Side-chain edits in a nanobody designed against a nucleotidyltransferase domain

The target was a nucleotidyltransferase domain-containing protein from Deinococci.

Target sequence: MFNLERASEQAREHRVKRLELFGSAARGTPNPGDYDFLVEFEPLPPLEHGRMYLGLLDALEKLCDAKVDLLERTAIQNPYFLSAIEADRKVLYAA

Starting nanobody, numbered sequentially along the chain: QVQLVESGGGSVQAGGSLRLSCAASGNTSSIKWMGWFRQAPGKEREGVAALILRFGITYYADSVKGRFTVSLDNAKNTVYLQMNSLKPEDTALYYCAANTTPSIFSLYNPSFIDYWGQGTQVTVSA

Here is the predicted structure of the unmutated complex.
């Protein structure tokens, strides 16, 4: 089980406004094959946004010692996807 | 390594439609994102549409939203761009792109794209 406190520290260090866990890891599945995160960054210029995304992805993969899918909340235009994951979502960090 | 091959480009009158295809081959299991960029003469390459493969999440640039649709054929590792209500301003070389991350920020900064196709020309006459 990955360290929630360290994940929150990484979110803060990478200009994150909100970080959530979802999927099997959020449901408490033992030894999940991957971790799914939903992220929203503070407003950033495009190049800085990309740097923060890739830096956070790298940090989370190291922390989880596993494959990570890091989805951006602002990319999701489909309300049915958000509804489908709502029961699983756990807030790890909110600024 | 991944190879991307575009097809379906051509010439059409304004108001017409075209469907672009992008077939991915090679180590396709690493691909989490596929999308389309375009480059008009004298302009920088710009993002048009993208699909996050695992989750089926689509994203569109404001200039094409409601007119273009991106879709995936999982069995063929092929992404499509259906372009309707075409305008002369849509004239460009269209590139397929693929990434190993599921982030849409790559549409705003092409330097973060892992794989590019060679492009297919779309010409829309008035």
């Amino acid at each position: 089980m990955f360290n929630l406190e360290r994940a929150s520290e990484q979110a803060r260090e990478h200009r994150v406004k909100r970080l959530e866990l979802f999927g099997s890891a959020a449901r408490g599945t033992p030894n999940p094959g991957d971790y799914d995160f939903l992220v929203e960054f503070e407003p950033l210029p495009p190049l800085e946004h990309g740097r923060m995304y890739l830096g956070l992805l790298d940090a989370l993969e190291k922390l989880c010692d596993a494959k990570v899918d890091l989805l951006e909340r602002t990319a999701i235009q489909n309300p049915y996807f958000l509804s489908a994951i709502e029961a699983d979502r756990k807030v790890l960090y909110a600024a | 390594q991944v190879q991307l091959v575009e097809s379906g480009g051509g010439s059409v009158q304004a108001g017409g439609s075209l469907r672009l295809s992008c077939a991915a081959s090679g180590n396709t299991s690493s691909i989490k994102w596929m999308g389309w960029f375009r480059q008009a003469p004298g302009k920088e390459r710009e993002g048009v549409a993208a699909l996050i493969l695992r989750f089926g999440i689509t994203y569109y640039a404001d200039s094409v939203k409601g007119r273009f649709t991106v879709s995936l054929d999982n069995a063929k590792n092929t992404v499509y761009l259906q372009m309707n209500s075409l305008k002369p301003e849509d004239t460009a070389l269209y590139y397929c792109a693929a990434n190993t991350t599921p982030s849409i920020f790559s549409l705003y900064n092409p330097s973060f794209i892992d794989y590019w196709g060679q492009g297919t020309q779309v010409t829309v006459s008035a």

All structures and outcomes described here were computed rather than measured, so every statement about binding is a prediction.

The first variant carried I104L/F112W in the nanobody's CDR3 loop, where I104 had rested on target A75 and F112 on target L47, G50 and L54. It was expected to be a weaker binder, and the starting design was retained. L104 still met A75, but W112 lost target L54, and nanobody F105 lost target Y53 and L54. The larger ring may have disturbed how CDR3 lay along this helix.

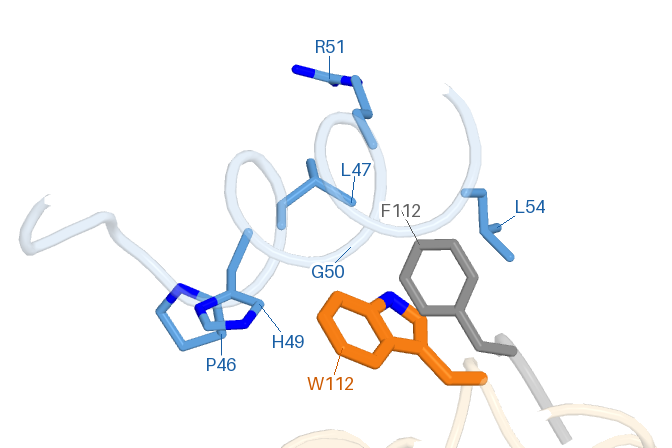
F112W beside target L47, G50 and L54, with the old side chain gray, the new one orange and target residues blue. These views use one predicted model apiece and draw its polar contacts as dashes; only those that persist from model to model count as bonds in the text.

P102T/N109L altered two other CDR3 residues: P102 had touched target L71, while N109 only grazed target L47. The pair was computed to be favorable and became the best design so far. T102 lay against target D69 and L71 and hydrogen-bonded to target Y53 and the L70 backbone, while L109 reached target P46. Nanobody K32, T101 and S103 also gained contacts. Removing proline's ring may have let the loop settle closer, although either edit could have contributed.

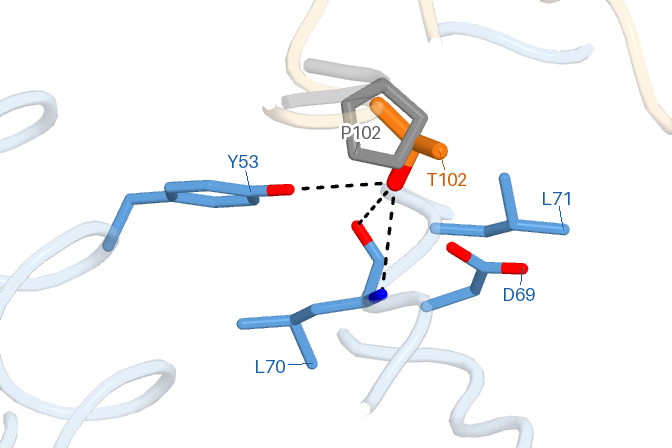
P102T with target Y53, D69, L70 and L71.

R54G/T101V/F105Q spanned CDR2 and CDR3. R54 had formed salt bridges with target D36 and D69, T101 had touched target L57, and F105 had covered target G50 and Y53 while its backbone bonded to E72. The combination was predicted to be harmful and was dropped. V101 added target Y53 and L54, and Q105 shifted toward target P46 and H49, but G54 made no lasting contact. Losing the salt bridges and the aromatic ring probably outweighed the gains.

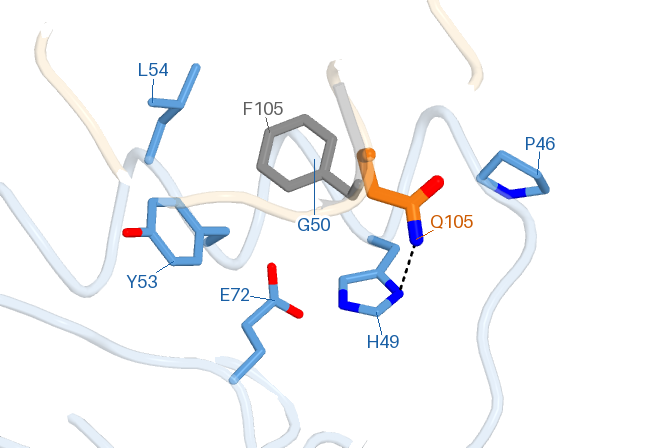
F105Q with target P46, H49, G50, Y53 and E72.

In I52E/S103E/I104G, the CDR2 residue I52 had leaned on target L71, S103 had bonded to target Y53 and E72, and I104 had met target A75 and, through its backbone, E72. This variant was expected to be a much weaker binder, and no reliable complex was obtained. Placing one carboxylate beside a leucine and another beside a glutamate plausibly incurred both a desolvation cost and repulsion.

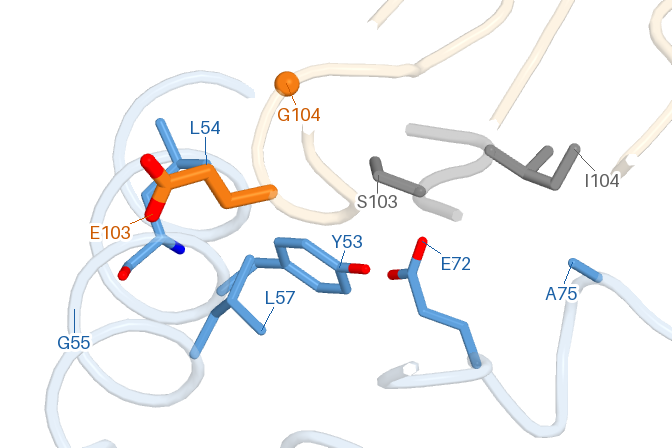
S103E and I104G laid onto the earlier design's pose, with target Y53, E72 and A75.

T102H replaced only the threonine that had touched target D69 and L71 and bonded to Y53 and the L70 backbone. The edit was computed to be unfavorable and was not kept. Histidine retained the packing and a backbone bond to Y53 but lost the L70 bond, and nanobody K32 lost its links to target V68 and D69. The rigid imidazole ring apparently fitted poorly enough to unsettle a neighboring salt bridge.

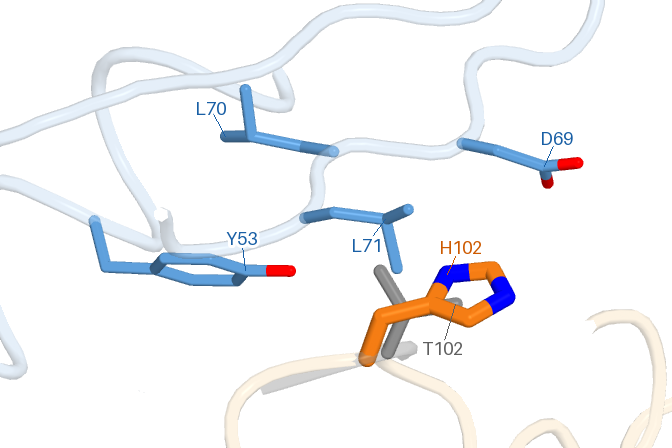
T102H with target Y53, D69, L70 and L71.

F55L/I57Q/F105D edited residues on both sides of the interface. In CDR2, F55 had contacted target F22, D69, L71 and F81, and I57 had contacted target L71, I76 and F81; F105 had lain on target G50 and Y53. The set was predicted to be very harmful, leaving the binding mode uncertain. Smaller or polar replacements presumably covered these largely hydrophobic surfaces less well.

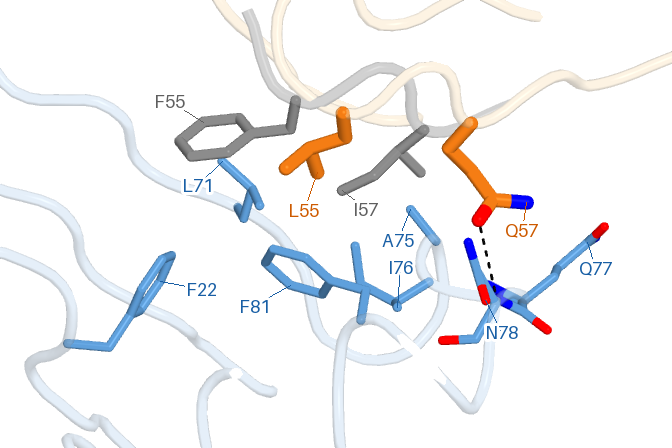
F55L and I57Q with target F22, L71, I76 and F81.

R54Y/F55E/F112L changed the arginine paired with target D36 and D69, the ring beside target F22 and F81, and the ring on target L47, G50 and L54. A much weaker binder was expected, and the model found no dependable placement. The likely difficulty was that CDR2 lost a positive charge and gained a negative one next to two target aspartates.

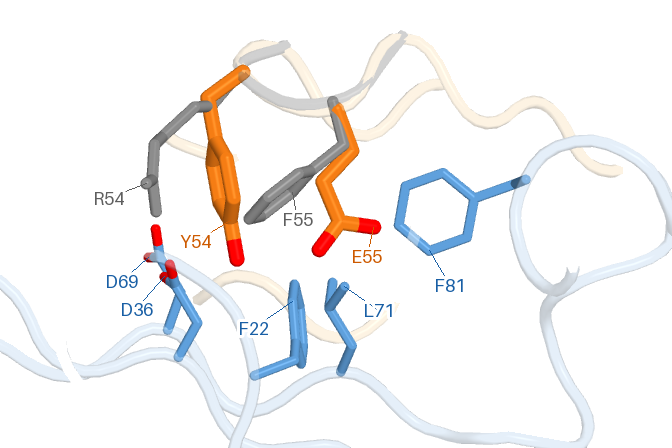
F55E and R54Y laid onto the earlier design's pose, with target F22, D36, D69 and F81.

R54N/I57P was confined to CDR2, where R54 had bridged to target D36 and D69 and I57 had sat against target L71, I76 and F81. It was computed to be strongly unfavorable, with no trustworthy pose. Asparagine cannot form salt bridges and proline may have distorted the backbone, but their effects could not be separated.

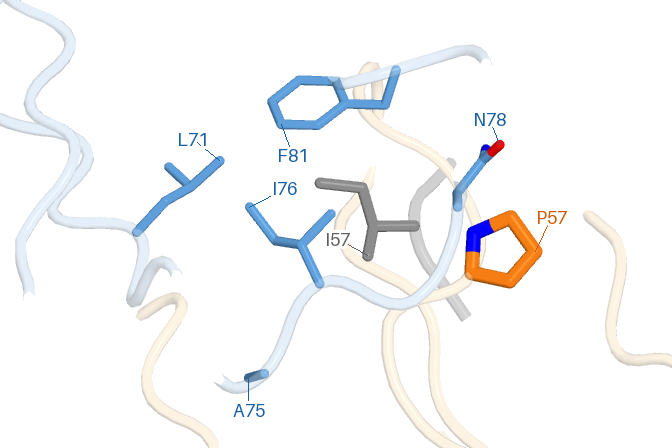
I57P with target L71, I76 and F81.

Y59F/L109R replaced a CDR2 tyrosine that had touched target A75 and Q77 and the leucine on target P46. The variant was expected to be a weaker binder and was set aside. F59 kept only A75, and although R109 still met P46, nanobody F105 lost target Y53 and F112 lost target L47. The hydroxyl may have helped beside Q77, or the new charge may have displaced CDR3.

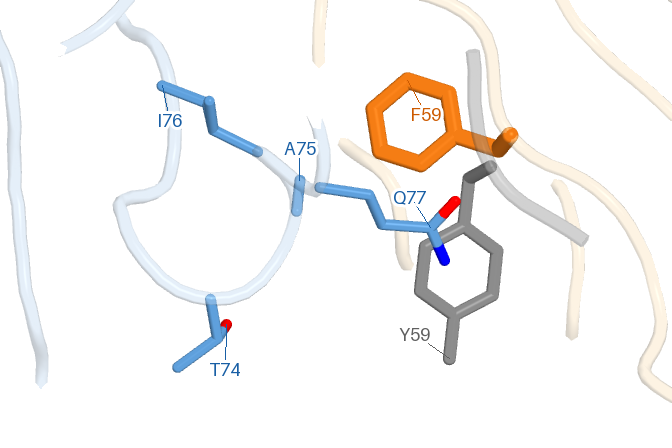
Y59F with target A75 and Q77.

F55Y/S103T/F105L made conservative edits to the ring at target F22, D69, L71 and F81, the serine bonded to target Y53 and E72, and the ring on target G50 and Y53. Together they were predicted to be harmful and were discarded. Y55 added hydrogen bonds to target D36 and D69, and T103 preserved the serine's contacts, but L105 touched only target H49. Reduced coverage of the helix was a plausible cost that the extra bonds did not repay.

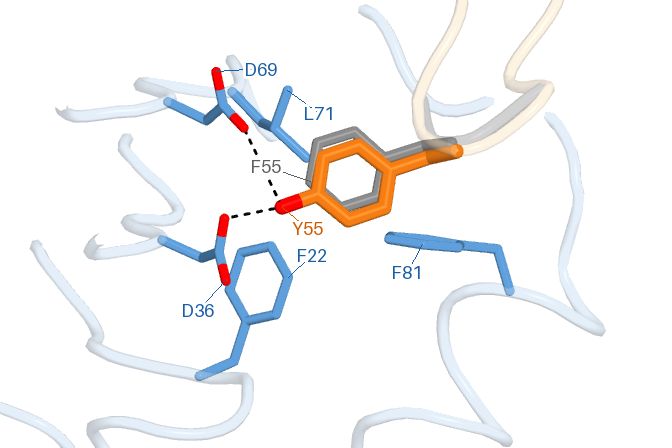
F55Y with target F22, D36, D69, L71 and F81.

T102P restored the original proline in place of the threonine bonded to target Y53 and L70, leaving nanobody L109 intact. The reversion was computed to be unfavorable, so threonine stayed. P102 touched target D69 and L71 but made neither hydrogen bond, and nanobody S103 lost its backbone bond to Y53. This isolated a benefit of threonine over proline, perhaps because proline restricts the loop and lacks a backbone NH.

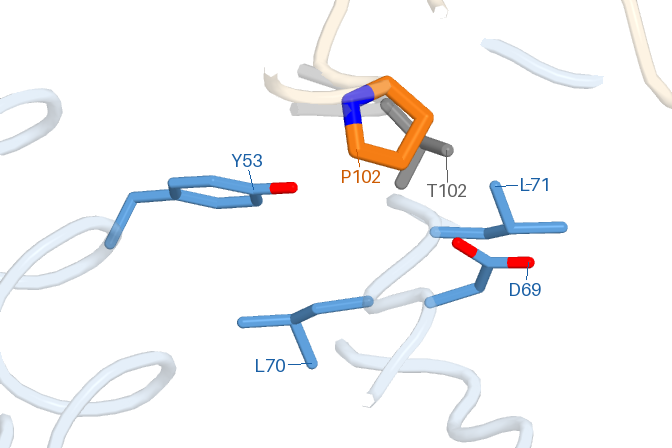
T102P with target Y53, D69, L70 and L71.

R54L/T58P/I104M involved the arginine at target D36 and D69, a CDR2 threonine that had only brushed target A75 and Q77, and the isoleucine at target E72 and A75. The result was expected to be a far weaker binder and could not be placed with confidence. A hydrocarbon chain facing two aspartates was one likely cause, and a backbone constrained by proline was another.

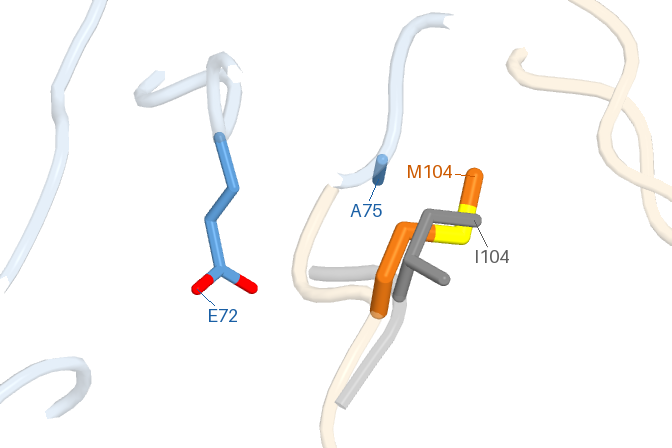
I104M with target E72 and A75.

S103G removed a side chain that had touched target Y53 and hydrogen-bonded to target E72. This single edit was predicted to be helpful, and the variant became the best design so far. Glycine kept only the backbone bond to Y53, while Y60 in the nanobody framework gained a backbone bond to target Q77. The serine's hydrogen bond was evidently dispensable, and the extra room or flexibility may have improved the overall seating.

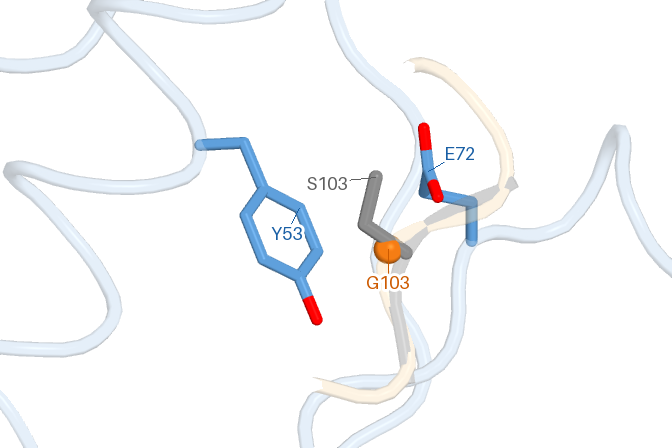
S103G with target Y53 and E72.

On that background, F55S/Y59N/F105Y altered three aromatics. F55 had contacted target F22, D36, D69, L71 and F81, Y59 had met target A75 and Q77, and F105 had spanned target H49, G50, Y53, L54 and E72. The edits were computed to be highly unfavorable, and no credible complex emerged. Exchanging two CDR2 rings for small polar groups probably removed too much buried surface, so little could be inferred about Y105.

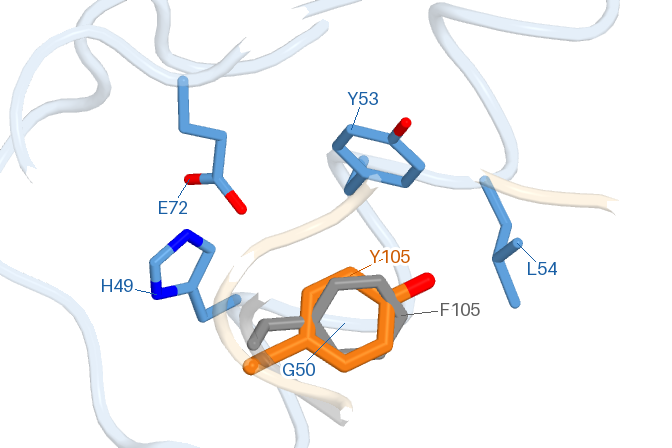
F105Y with target H49, G50, Y53, L54 and E72.

F55Y/Y59Q/F105W revisited the same residues, which had lain against target F81, Q77 and Y53, respectively, among others. This variant was also expected to be a much weaker binder. Y55 bonded to target D36 but lost D69, W105 kept the helix but lost target E72, and Q59 made no stable contact. Nanobody Y60 also lost its bond to Q77, suggesting that this edge of the interface had loosened.

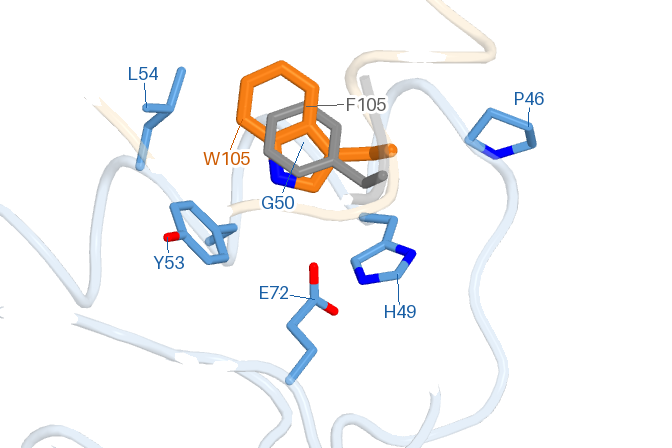
F105W with target H49, G50, Y53, L54 and E72.

R54K/S106T/L107M combined an edit of the arginine at target D36 and D69 with edits of two CDR3 residues that had made no persistent target contact. The variant was expected to be a stronger binder and became the best design so far. K54 kept both salt bridges and added target D34, while T106 and M107 stayed clear of the target and nanobody T102 lost target L71. Lysine plausibly suited the acidic cluster better, although indirect effects of the other edits remained possible.

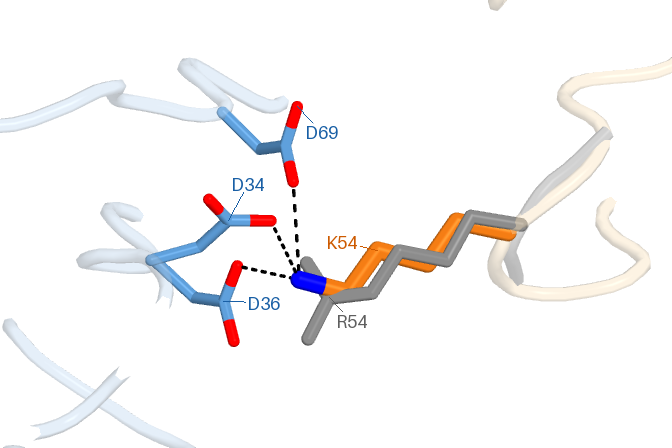
R54K with target D34, D36 and D69.

I57P/I104E/F105P replaced the isoleucine on target L71 and F81, the isoleucine on target E72 and A75, and the phenylalanine along the target's H49 to L54 stretch. It was predicted to be severely harmful, with no reliable pose. Proline at 105 could not donate a backbone hydrogen bond to E72, and a neighboring glutamate would probably repel that same target residue.

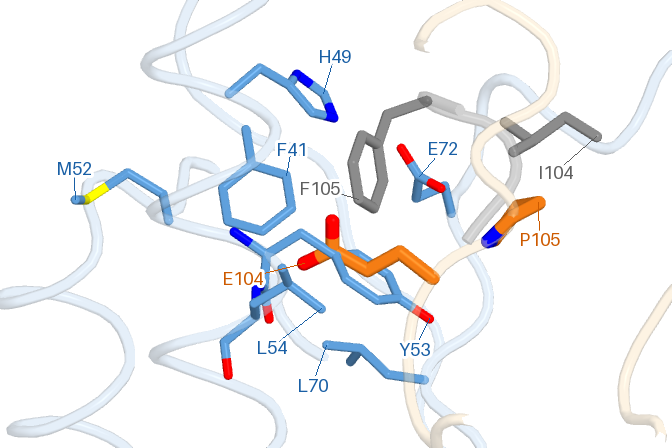
F105P and I104E laid onto the earlier design's pose, with target H49, Y53, L54 and E72.

In W33L/L53I/T102L, nanobody W33 in CDR1 and L53 in CDR2 had made no sustained target contact, whereas T102 had touched target D69 and bonded to Y53 and the L70 backbone. The set was computed to be favorable and became the best design so far. L102 gave up those bonds and nestled against target D69, L70 and L71. L33 and I53 remained off the target, and nanobody K32 came near the like-charged target K67. Hydrophobic packing may have more than replaced the hydrogen bonds, but the leucine was not tested alone.

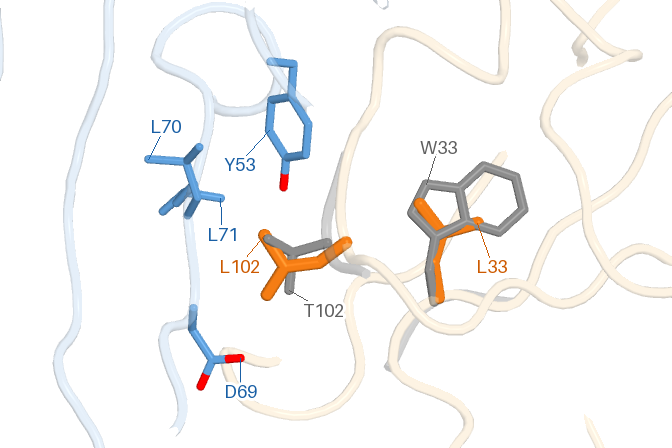
T102L and W33L with target Y53, D69, L70 and L71.

I57V/T101S/L102P shortened the side chains that had touched target L71 and F81, target L57, and target D69 to L71, respectively. A far weaker binder was expected, and the edits were rejected. V57 traded target L71 for I76, S101 and P102 only skimmed the surface, and nanobody Y59 lost target A75 and Q77. The center of CDR3 appeared to have lost its hold, consistent with proline's earlier behavior at 102.

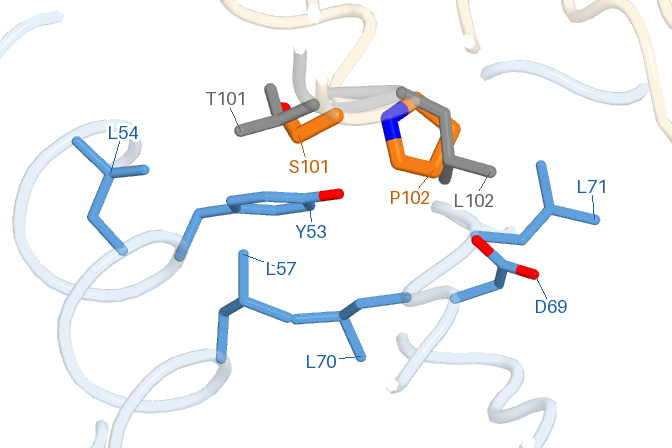
L102P and T101S with target Y53, L57, D69, L70 and L71.

The best design overall carried W33L/L53I/R54K/P102L/S103G/S106T/L107M/N109L. It was expected to be a much stronger binder than the starting nanobody, and its interface was modelled with confidence.

Final sequence: QVQLVESGGGSVQAGGSLRLSCAASGNTSSIKLMGWFRQAPGKEREGVAALIIKFGITYYADSVKGRFTVSLDNAKNTVYLQMNSLKPEDTALYYCAANTTLGIFTMYLPSFIDYWGQGTQVTVSA

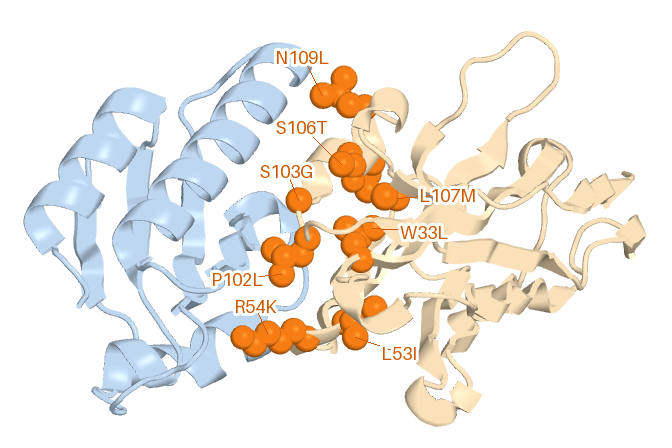
The whole final complex, with the target pale blue, the nanobody pale orange and side chains that differ from the start as orange spheres.

The predictions favored a binder that met the target's acidic cluster with positive charge: lysine at 54 facing D34, D36 and D69, supported by nanobody K32 at D69. Beside it, they favored phenylalanine at 55 and isoleucine at 57 over the hydrophobic patch of target F22, L71 and F81, with tyrosine at 59 reaching target A75 and Q77.

In CDR3, the preferred arrangement placed leucine at 102 against target D69 to L71 and glycine at 103 beside target Y53, with the backbones of I104 and F105 bonding to target E72. Phenylalanines at 105 and 112, flanked by T101 and L109, covered the target helix from P46 to L57. The clearest things to avoid were proline or histidine at 102. Because other unfavorable edits came in groups, the evidence was less direct against losing the charge at 54, placing acids near target D69 or E72, introducing prolines elsewhere, and resizing the aromatic side chains. Overall, the predictions favored close fit and complementary charge over simply adding hydrogen bonds.